# Mutational analysis of a minibinder against RimM

The target was the ribosome maturation factor RimM from Marinicella.

Target sequence: MTDELIAVGKVTGHFGVRGWLKVYSFTQPMENIANYPQWYVGGEVIKGIKAKRHGKTMVAYFKGCDNRAKSQPYIGQEICISAADLDQLPDGEYYWMQLIGLQVIDQHGQQLGTVQSLFETGANDVLVVKDEAGQEHLLPYEMENTVKEINLEAGTMIVDWQADSA

Starting binder sequence: MLKNLEIYSINGHLFIKLENTFSDSILKEVEEYLQKNAEKFVKFKAIVVQFKDEDGDYLYLVFHIYEDENGKLKVELEEIIYR

A model of the two together, with the target as the first chain:
Amino acid sequence: MTDELIAVGKVTGHFGVRGWLKVYSFTQPMENIANYPQWYVGGEVIKGIKAKRHGKTMVAYFKGCDNRAKSQPYIGQEICISAADLDQLPDGEYYWMQLIGLQVIDQHGQQLGTVQSLFETGANDVLVVKDEAGQEHLLPYEMENTVKEINLEAGTMIVDWQADSA
Amino acid sequence: MLKNLEIYSINGHLFIKLENTFSDSILKEVEEYLQKNAEKFVKFKAIVVQFKDEDGDYLYLVFHIYEDENGKLKVELEEIIYR
Repeated sequence: MTDELIAVGKVTGHFGVRGWLKVYSFTQPMENIANYPQWYVGGEVIKGIKAKRHGKTMVAYFKGCDNRAKSQPYIGQEICISAADLDQLPDGEYYWMQLIGLQVIDQHGQQLGTVQSLFETGANDVLVVKDEAGQEHLLPYEMENTVKEINLEAGTMIVDWQADSA
Repeated sequence: MLKNLEIYSINGHLFIKLENTFSDSILKEVEEYLQKNAEKFVKFKAIVVQFKDEDGDYLYLVFHIYEDENGKLKVELEEIIYR
């Protein structure tokens, strides 16, 4: 039985005064989060979702949450879907949402941090890896060069990164 | 004035981290910096410049440098990415 939940985004704040919420989408393209009819937010089933792109972000409206007070409990919460709603990818290919949250370890066993987000560049996607001090380390997501191994069961990503002076 | 410019590259990607808060004037300074160094930077597949926005959150500018039909190097801002 596939009742496993996978985070596909995060509610990041209010959009306006009529209950709409800003959403950071982990999907690529970002609009794909709106294609999932069943969101789980803060452990709650959300039905009646309107979601659309607004500039470089997504915004969403949850049915019945028509002011800030009603939508406030969702701020800071992950947006999850059932894993069963994902199309299966070939071995060695991953959705961004599978990568977010992985512990990043270099080839020497040193922990670099946790994958916080990704973004597109027109070349390779960029991993944003946040360490315990809150610093961000930006790495290209490039299998076999920067990224050597992904182990979803262990929750780890092995990288070989050597920053050069430009 | 660009503050605490940290630059590194990994596998053909150039990353520039700034302590500046994003503004139109700082964007112009970044574009001028990239243009001044375009011959050195054109080799990179992508150039990512990290800033803080007015709210203290991170944002990322994605640039590319390419040679146009006349052989001139052009700096192009492709995308602004907000968190």

All structures and changes in binding described here were computed rather than measured.

## The binder's sheet and its periphery

The E79D/I80L design was compared with the starting binder, and its predicted binding was indistinguishable. The shorter aspartate lost a salt bridge to target K56, and leucine lost the marginal contact of I80 with that lysine. Both contacts therefore seemed dispensable. The starting binder remained the running best.

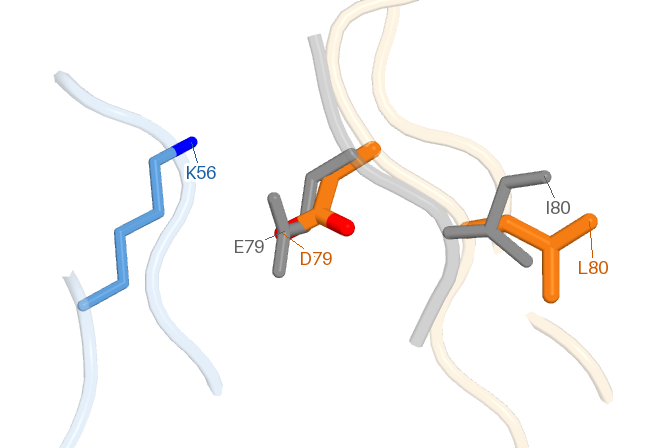
E79D/I80L beside target K56, with old side chains in gray, new ones in orange and target residues in blue. Here and below, any dashes link polar atoms that lie close in one sampled model; the discussion ignores those that don't recur across predictions.

When Y8I/V48F/Y58F was introduced, predicted binding declined sharply, and the design was discarded. Binder Y8 had hydrogen-bonded to the backbone of target L138 and touched target A163, while binder V48 and Y58 had rested against target F119 and E136, respectively. The variant could not be placed reliably, and no single mutation could be blamed.

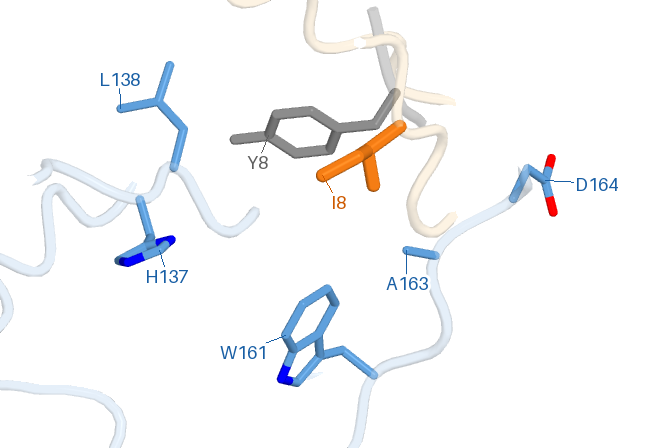
Y8I among target H137, L138, W161, A163 and D164.

Against the running best, K40H was predicted to be equivalent and was not kept. This helix lysine had only grazed target A166, and histidine made no lasting contact.

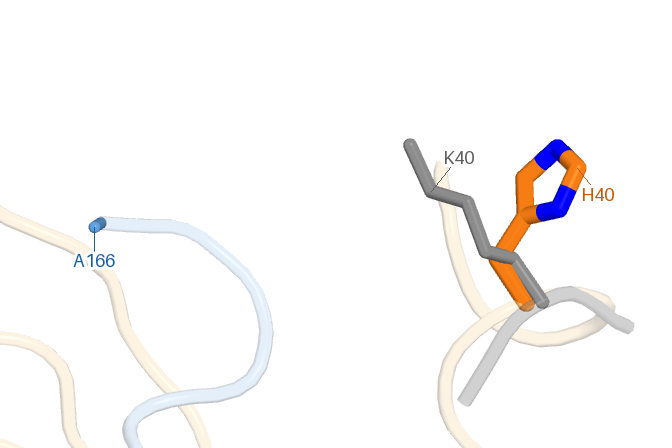
K40H near target A166.

The K17F/R83Q design showed superior predicted binding and became the running best. On the second strand, phenylalanine replaced a hydrogen bond to the backbone of target E136 with nonpolar contact against target L138. At the C-terminus, arginine had touched target Q116 and formed a salt bridge with E136. Glutamine instead met target Y24 and hydrogen-bonded to S117 and the L118 backbone. Binder Y8 and I10 also gained contacts with target W161 and A163, respectively. Either mutation could have supplied the benefit.

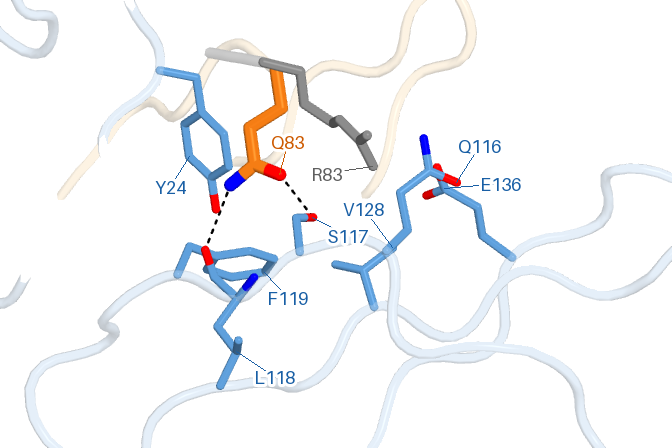
R83Q with target Y24, Q116, S117, L118 and E136.

With F17W/I81T, predicted binding fell steeply, and the pair was rejected. Tryptophan lost the contact with target L138, perhaps because it was too bulky, while threonine still met target F119 but offered that ring a more polar surface. Binder Y8 lost target W161, and binder Q83 its bond to target L118, although binder H64 gained a bond to the backbone of target T121.

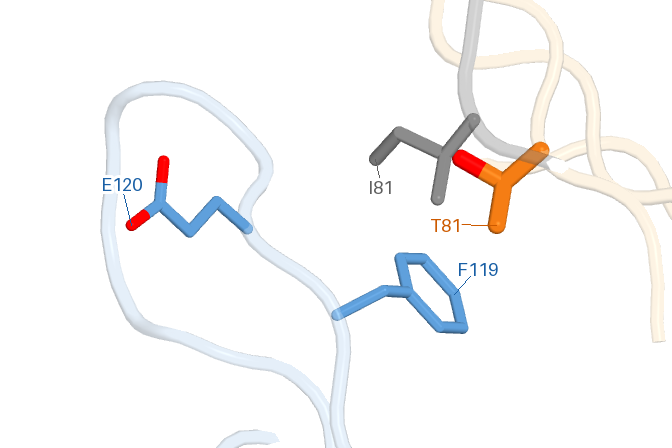
I81T beside target F119 and E120.

## The surface around target P140 and outlying positions

Relative to the running best, N11E/F15L/E79K was predicted to be far worse and was dropped. Binder N11 had hydrogen-bonded to target T146, binder F15 had covered target V126, L138, L139 and P140, and binder E79 had paired with target K56. Reduced hydrophobic coverage or charge repulsion may have contributed, but the variant had no dependable placement from which to judge.

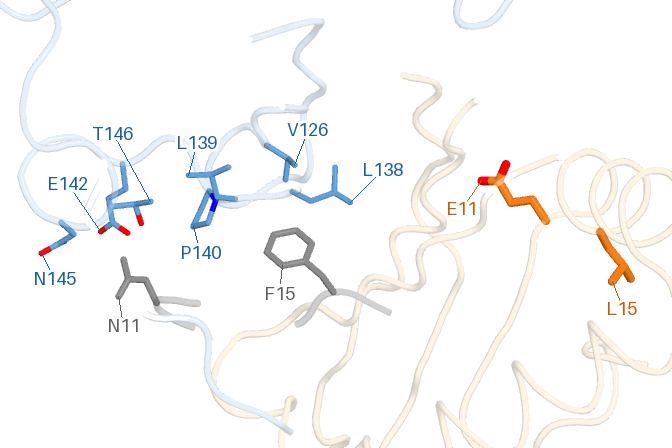
F15L and N11E, laid onto the earlier design's pose, with target V126, L138, L139, P140 and T146.

The H13F design was set against the running best, and its predicted binding was superior. On the second strand, histidine had touched target N124 and P140; phenylalanine kept both and also reached T121, A123 and V126. The larger, nonpolar ring apparently filled this surface more fully. Binder K45 and H64 gained hydrogen bonds to target N124 and the T121 backbone, respectively. H13F was carried forward.

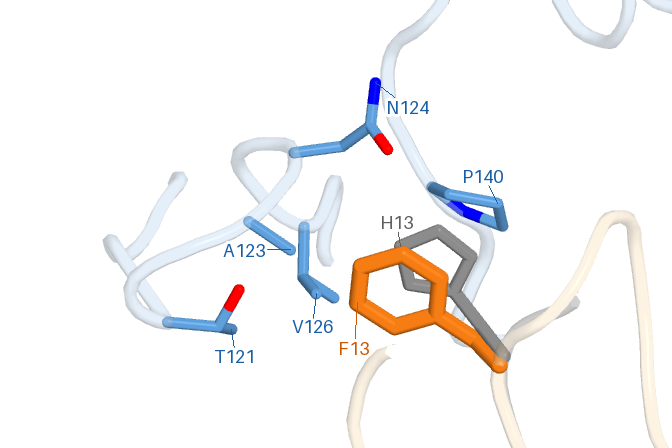
H13F with target T121, A123, N124, V126 and P140.

When M1H was introduced, predicted binding held steady. Neither residue engaged the target consistently from the binder's N-terminus, and methionine was retained.

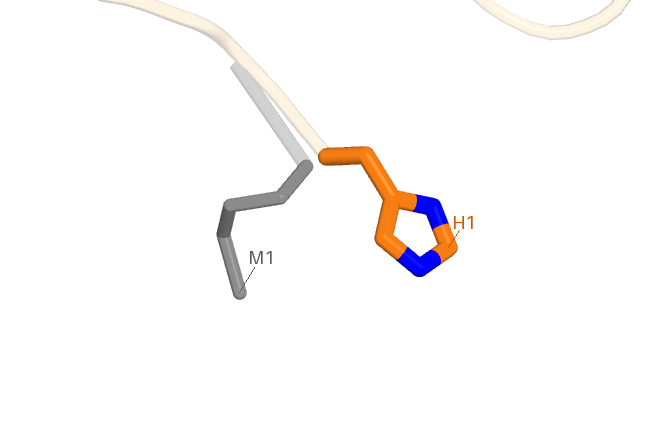
M1H, with the old binder laid onto the new pose and no target residue close enough to draw.

S9N was predicted to be worse than the running best and was set aside. This first-strand position kept its backbone-to-backbone hydrogen bond with target D164, and asparagine added a bond to the same residue's backbone. The contacts did not explain the decline.

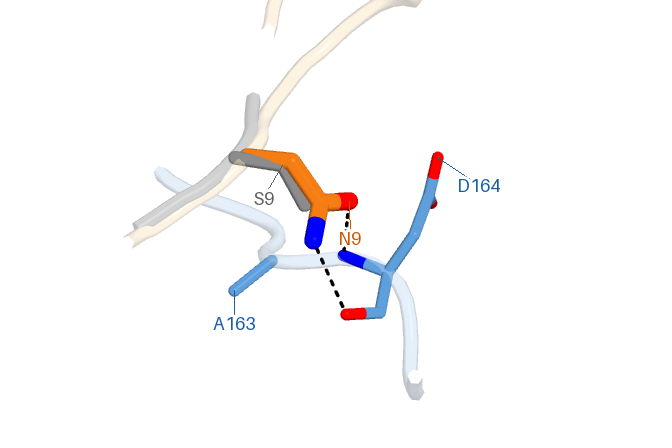
S9N beside target A163 and D164.

The N11L/F13Q/L14I design showed far inferior predicted binding and was rejected. It removed the side chain bonded to target T146, replaced the ring lying across target V126 and P140, and altered a residue that had only brushed target A166. Losing the ring was a plausible cause, although the mutations were not separated and the modelled complex was unreliable.

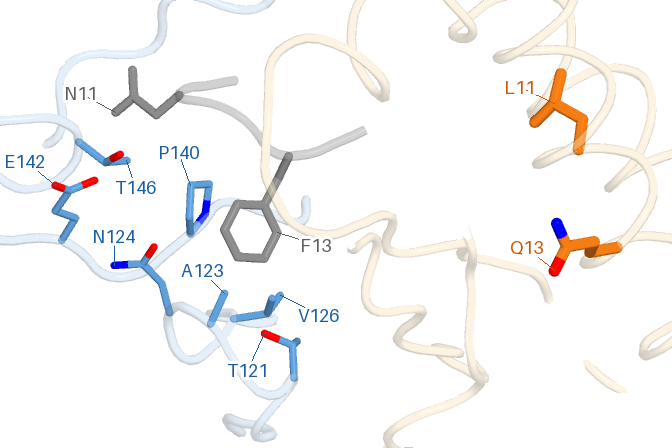
F13Q and N11L, laid onto the earlier design's pose, with target T121, N124, V126, P140 and T146.

On introduction of N37R, predicted binding was essentially unchanged, and the running best stood. Neither side chain at this helix position held a contact with the target. Binder E79 gained contact with target K56, without evident benefit.

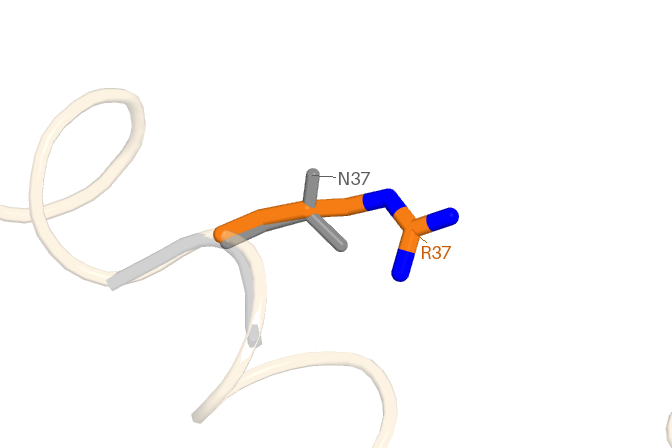
N37R, with the old binder laid onto the new pose and no target residue within drawing range.

Against the running best, I7M was predicted to be equivalent and was not adopted. Both hydrophobic side chains lay against target A166, suggesting some tolerance of shape at this first-strand position.

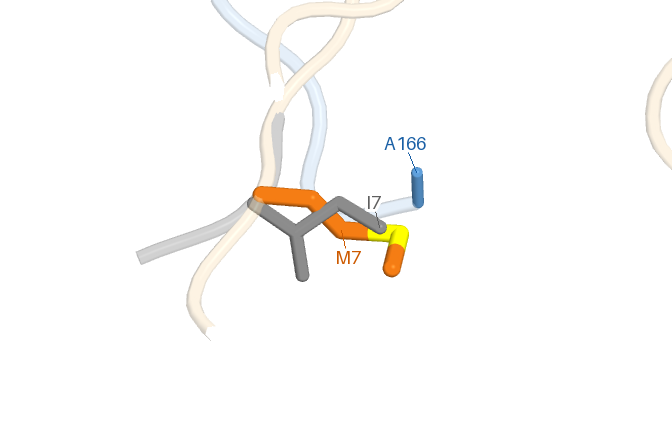
I7M near target A166, with the old binder laid onto the new pose.

The F13Y design proved inferior in predicted binding, so phenylalanine stayed. Tyrosine hydrogen-bonded to target T121 and N124 and still lay against N124 and P140, but gave up the packing with T121, A123 and V126. Binder K45 and H64 also lost their hydrogen bonds to the target. Accommodating the hydroxyl apparently cost more than its new bonds returned.

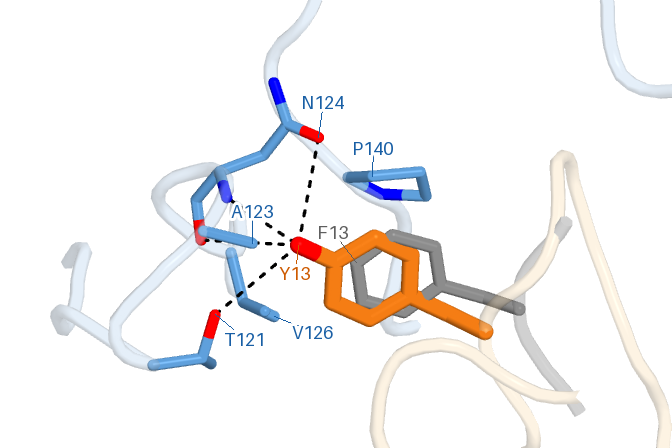
F13Y with target T121, A123, N124, V126 and P140.

## The loop near target T146 and the F119 patch

When N11G/Y58S/I81V was introduced, predicted binding improved, and this design became the running best. Glycine gave up the hydrogen bond to target T146 and only skimmed that residue and P140. Serine replaced tyrosine's packing against target E136 with a hydrogen bond, and valine preserved contact with target F119. Binder I10 lost its contact with target P140. Glycine may have eased the turn between the first two strands, but its contribution was not isolated.

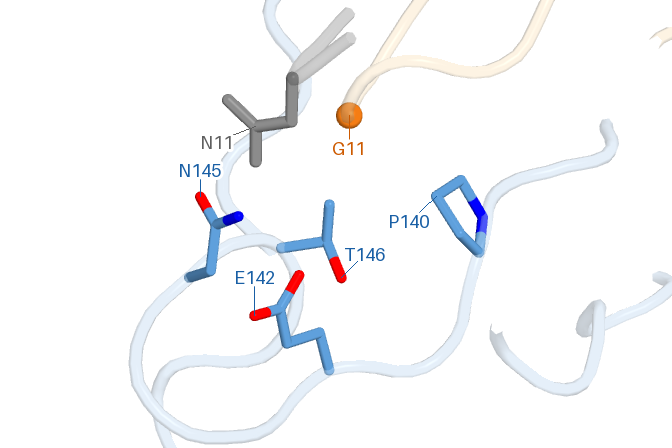
N11G near target P140, E142, N145 and T146.

Compared with this running best, Y82V/Q83M was predicted to be equivalent and was not retained. Binder position 82 had no stable contact before or after. Methionine exchanged glutamine's hydrogen bonds to target S117 and the L118 backbone for packing against S117 and F119, seemingly an even trade.

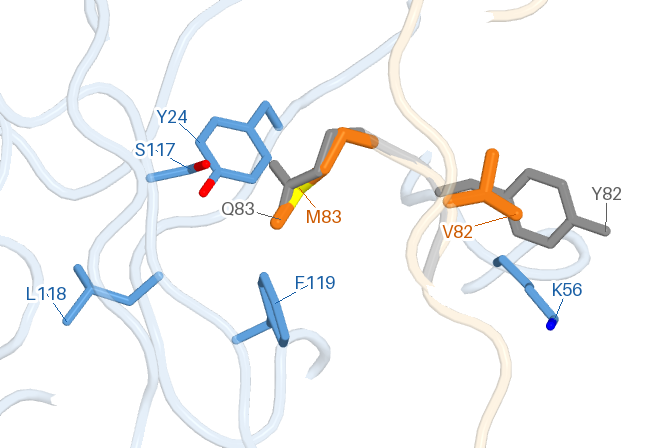
Y82V/Q83M with target Y24, K56, S117, L118 and F119.

The G11R design had far inferior predicted binding, and glycine was kept. Glycine had made only glancing contact with target P140 and T146, and the arginine variant could not be positioned with confidence. Since asparagine had been tolerated, the loop may have needed a compact residue suited to a turn. That would also fit the designs containing glutamate or leucine here.

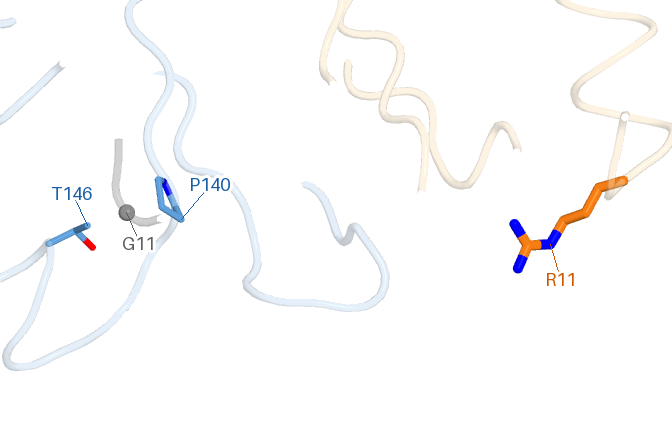
G11R, laid onto the earlier design's pose, near target P140 and T146.

With S9A/I10D/V62D, predicted binding declined greatly, and the design was discarded. Alanine preserved the backbone bond to target D164. Binder I10 had nestled against target L139, W161 and Q162, whereas aspartate touched only P140. At binder position 62, aspartate lost target F119, kept T121 and bonded to the G122 backbone. Binder K45 gained target A123, but binder Y8 lost target W161, and binder H64 its bond to target T121. Placing carboxylates against hydrophobic surfaces was probably costly, though neither was tested alone.

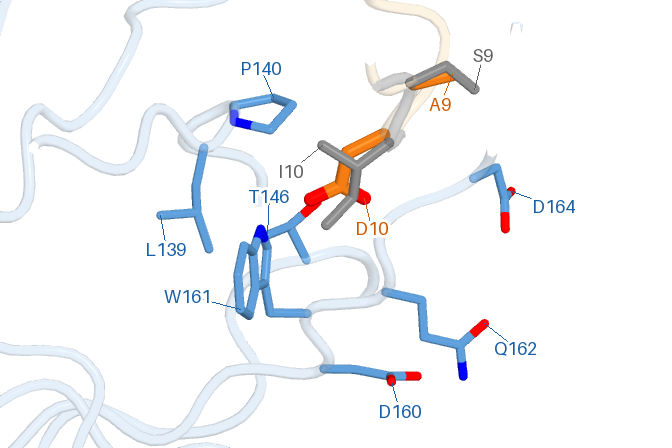
S9A and I10D with target L139, P140, W161, Q162 and D164.

## The interface as a whole

The best design carried N11G/H13F/K17F/Y58S/I81V/R83Q. It was predicted to bind far better than the starting binder, and its interface was modelled with confidence.

Final binder sequence: MLKNLEIYSIGGFLFIFLENTFSDSILKEVEEYLQKNAEKFVKFKAIVVQFKDEDGDSLYLVFHIYEDENGKLKVELEEIVYQ

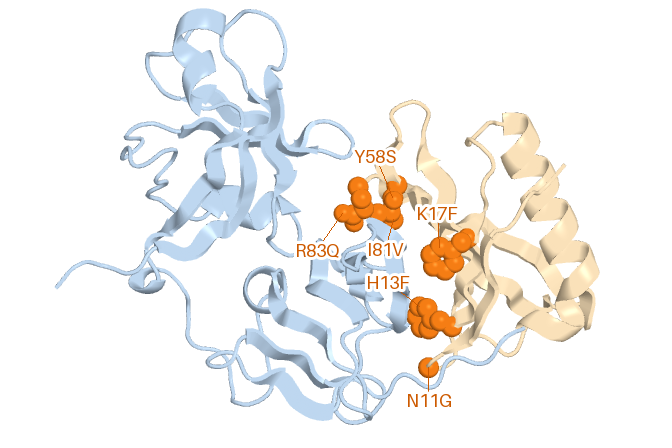
The final complex, with the target in pale blue, the binder in pale orange and side chains that differ from the start as orange spheres.

The predictions favored a sheet presenting nonpolar side chains to the target. Binder F13, F15 and F17 together covered target V126 and L138 to P140. The clearest evidence came from position 13, where phenylalanine surpassed both histidine and tyrosine. Binder V48, Y60, V62 and V81 gathered around target F119, while binder Y8 and I10 met target W161.

The favored polar contacts included backbone pairing between binder S9 and target D164, hydrogen bonds from binder Q50, S58 and Y60 to target E136, and a salt bridge between binder K45 and target E142. Glycine suited binder position 11, and positions 1, 7, 37, 40, 79, 80, 82 and 83 each tolerated some change.

The predictions argued against arginine at binder position 11 and asparagine at 9. Less certainly, because the mutations came in groups, they disfavored aspartate at 10 or 62, loss of the rings at 8 or 15, added bulk at 17 or 48, and threonine at 81. Extra hydrogen bonds did not ensure better predicted binding, particularly where they displaced nonpolar contact.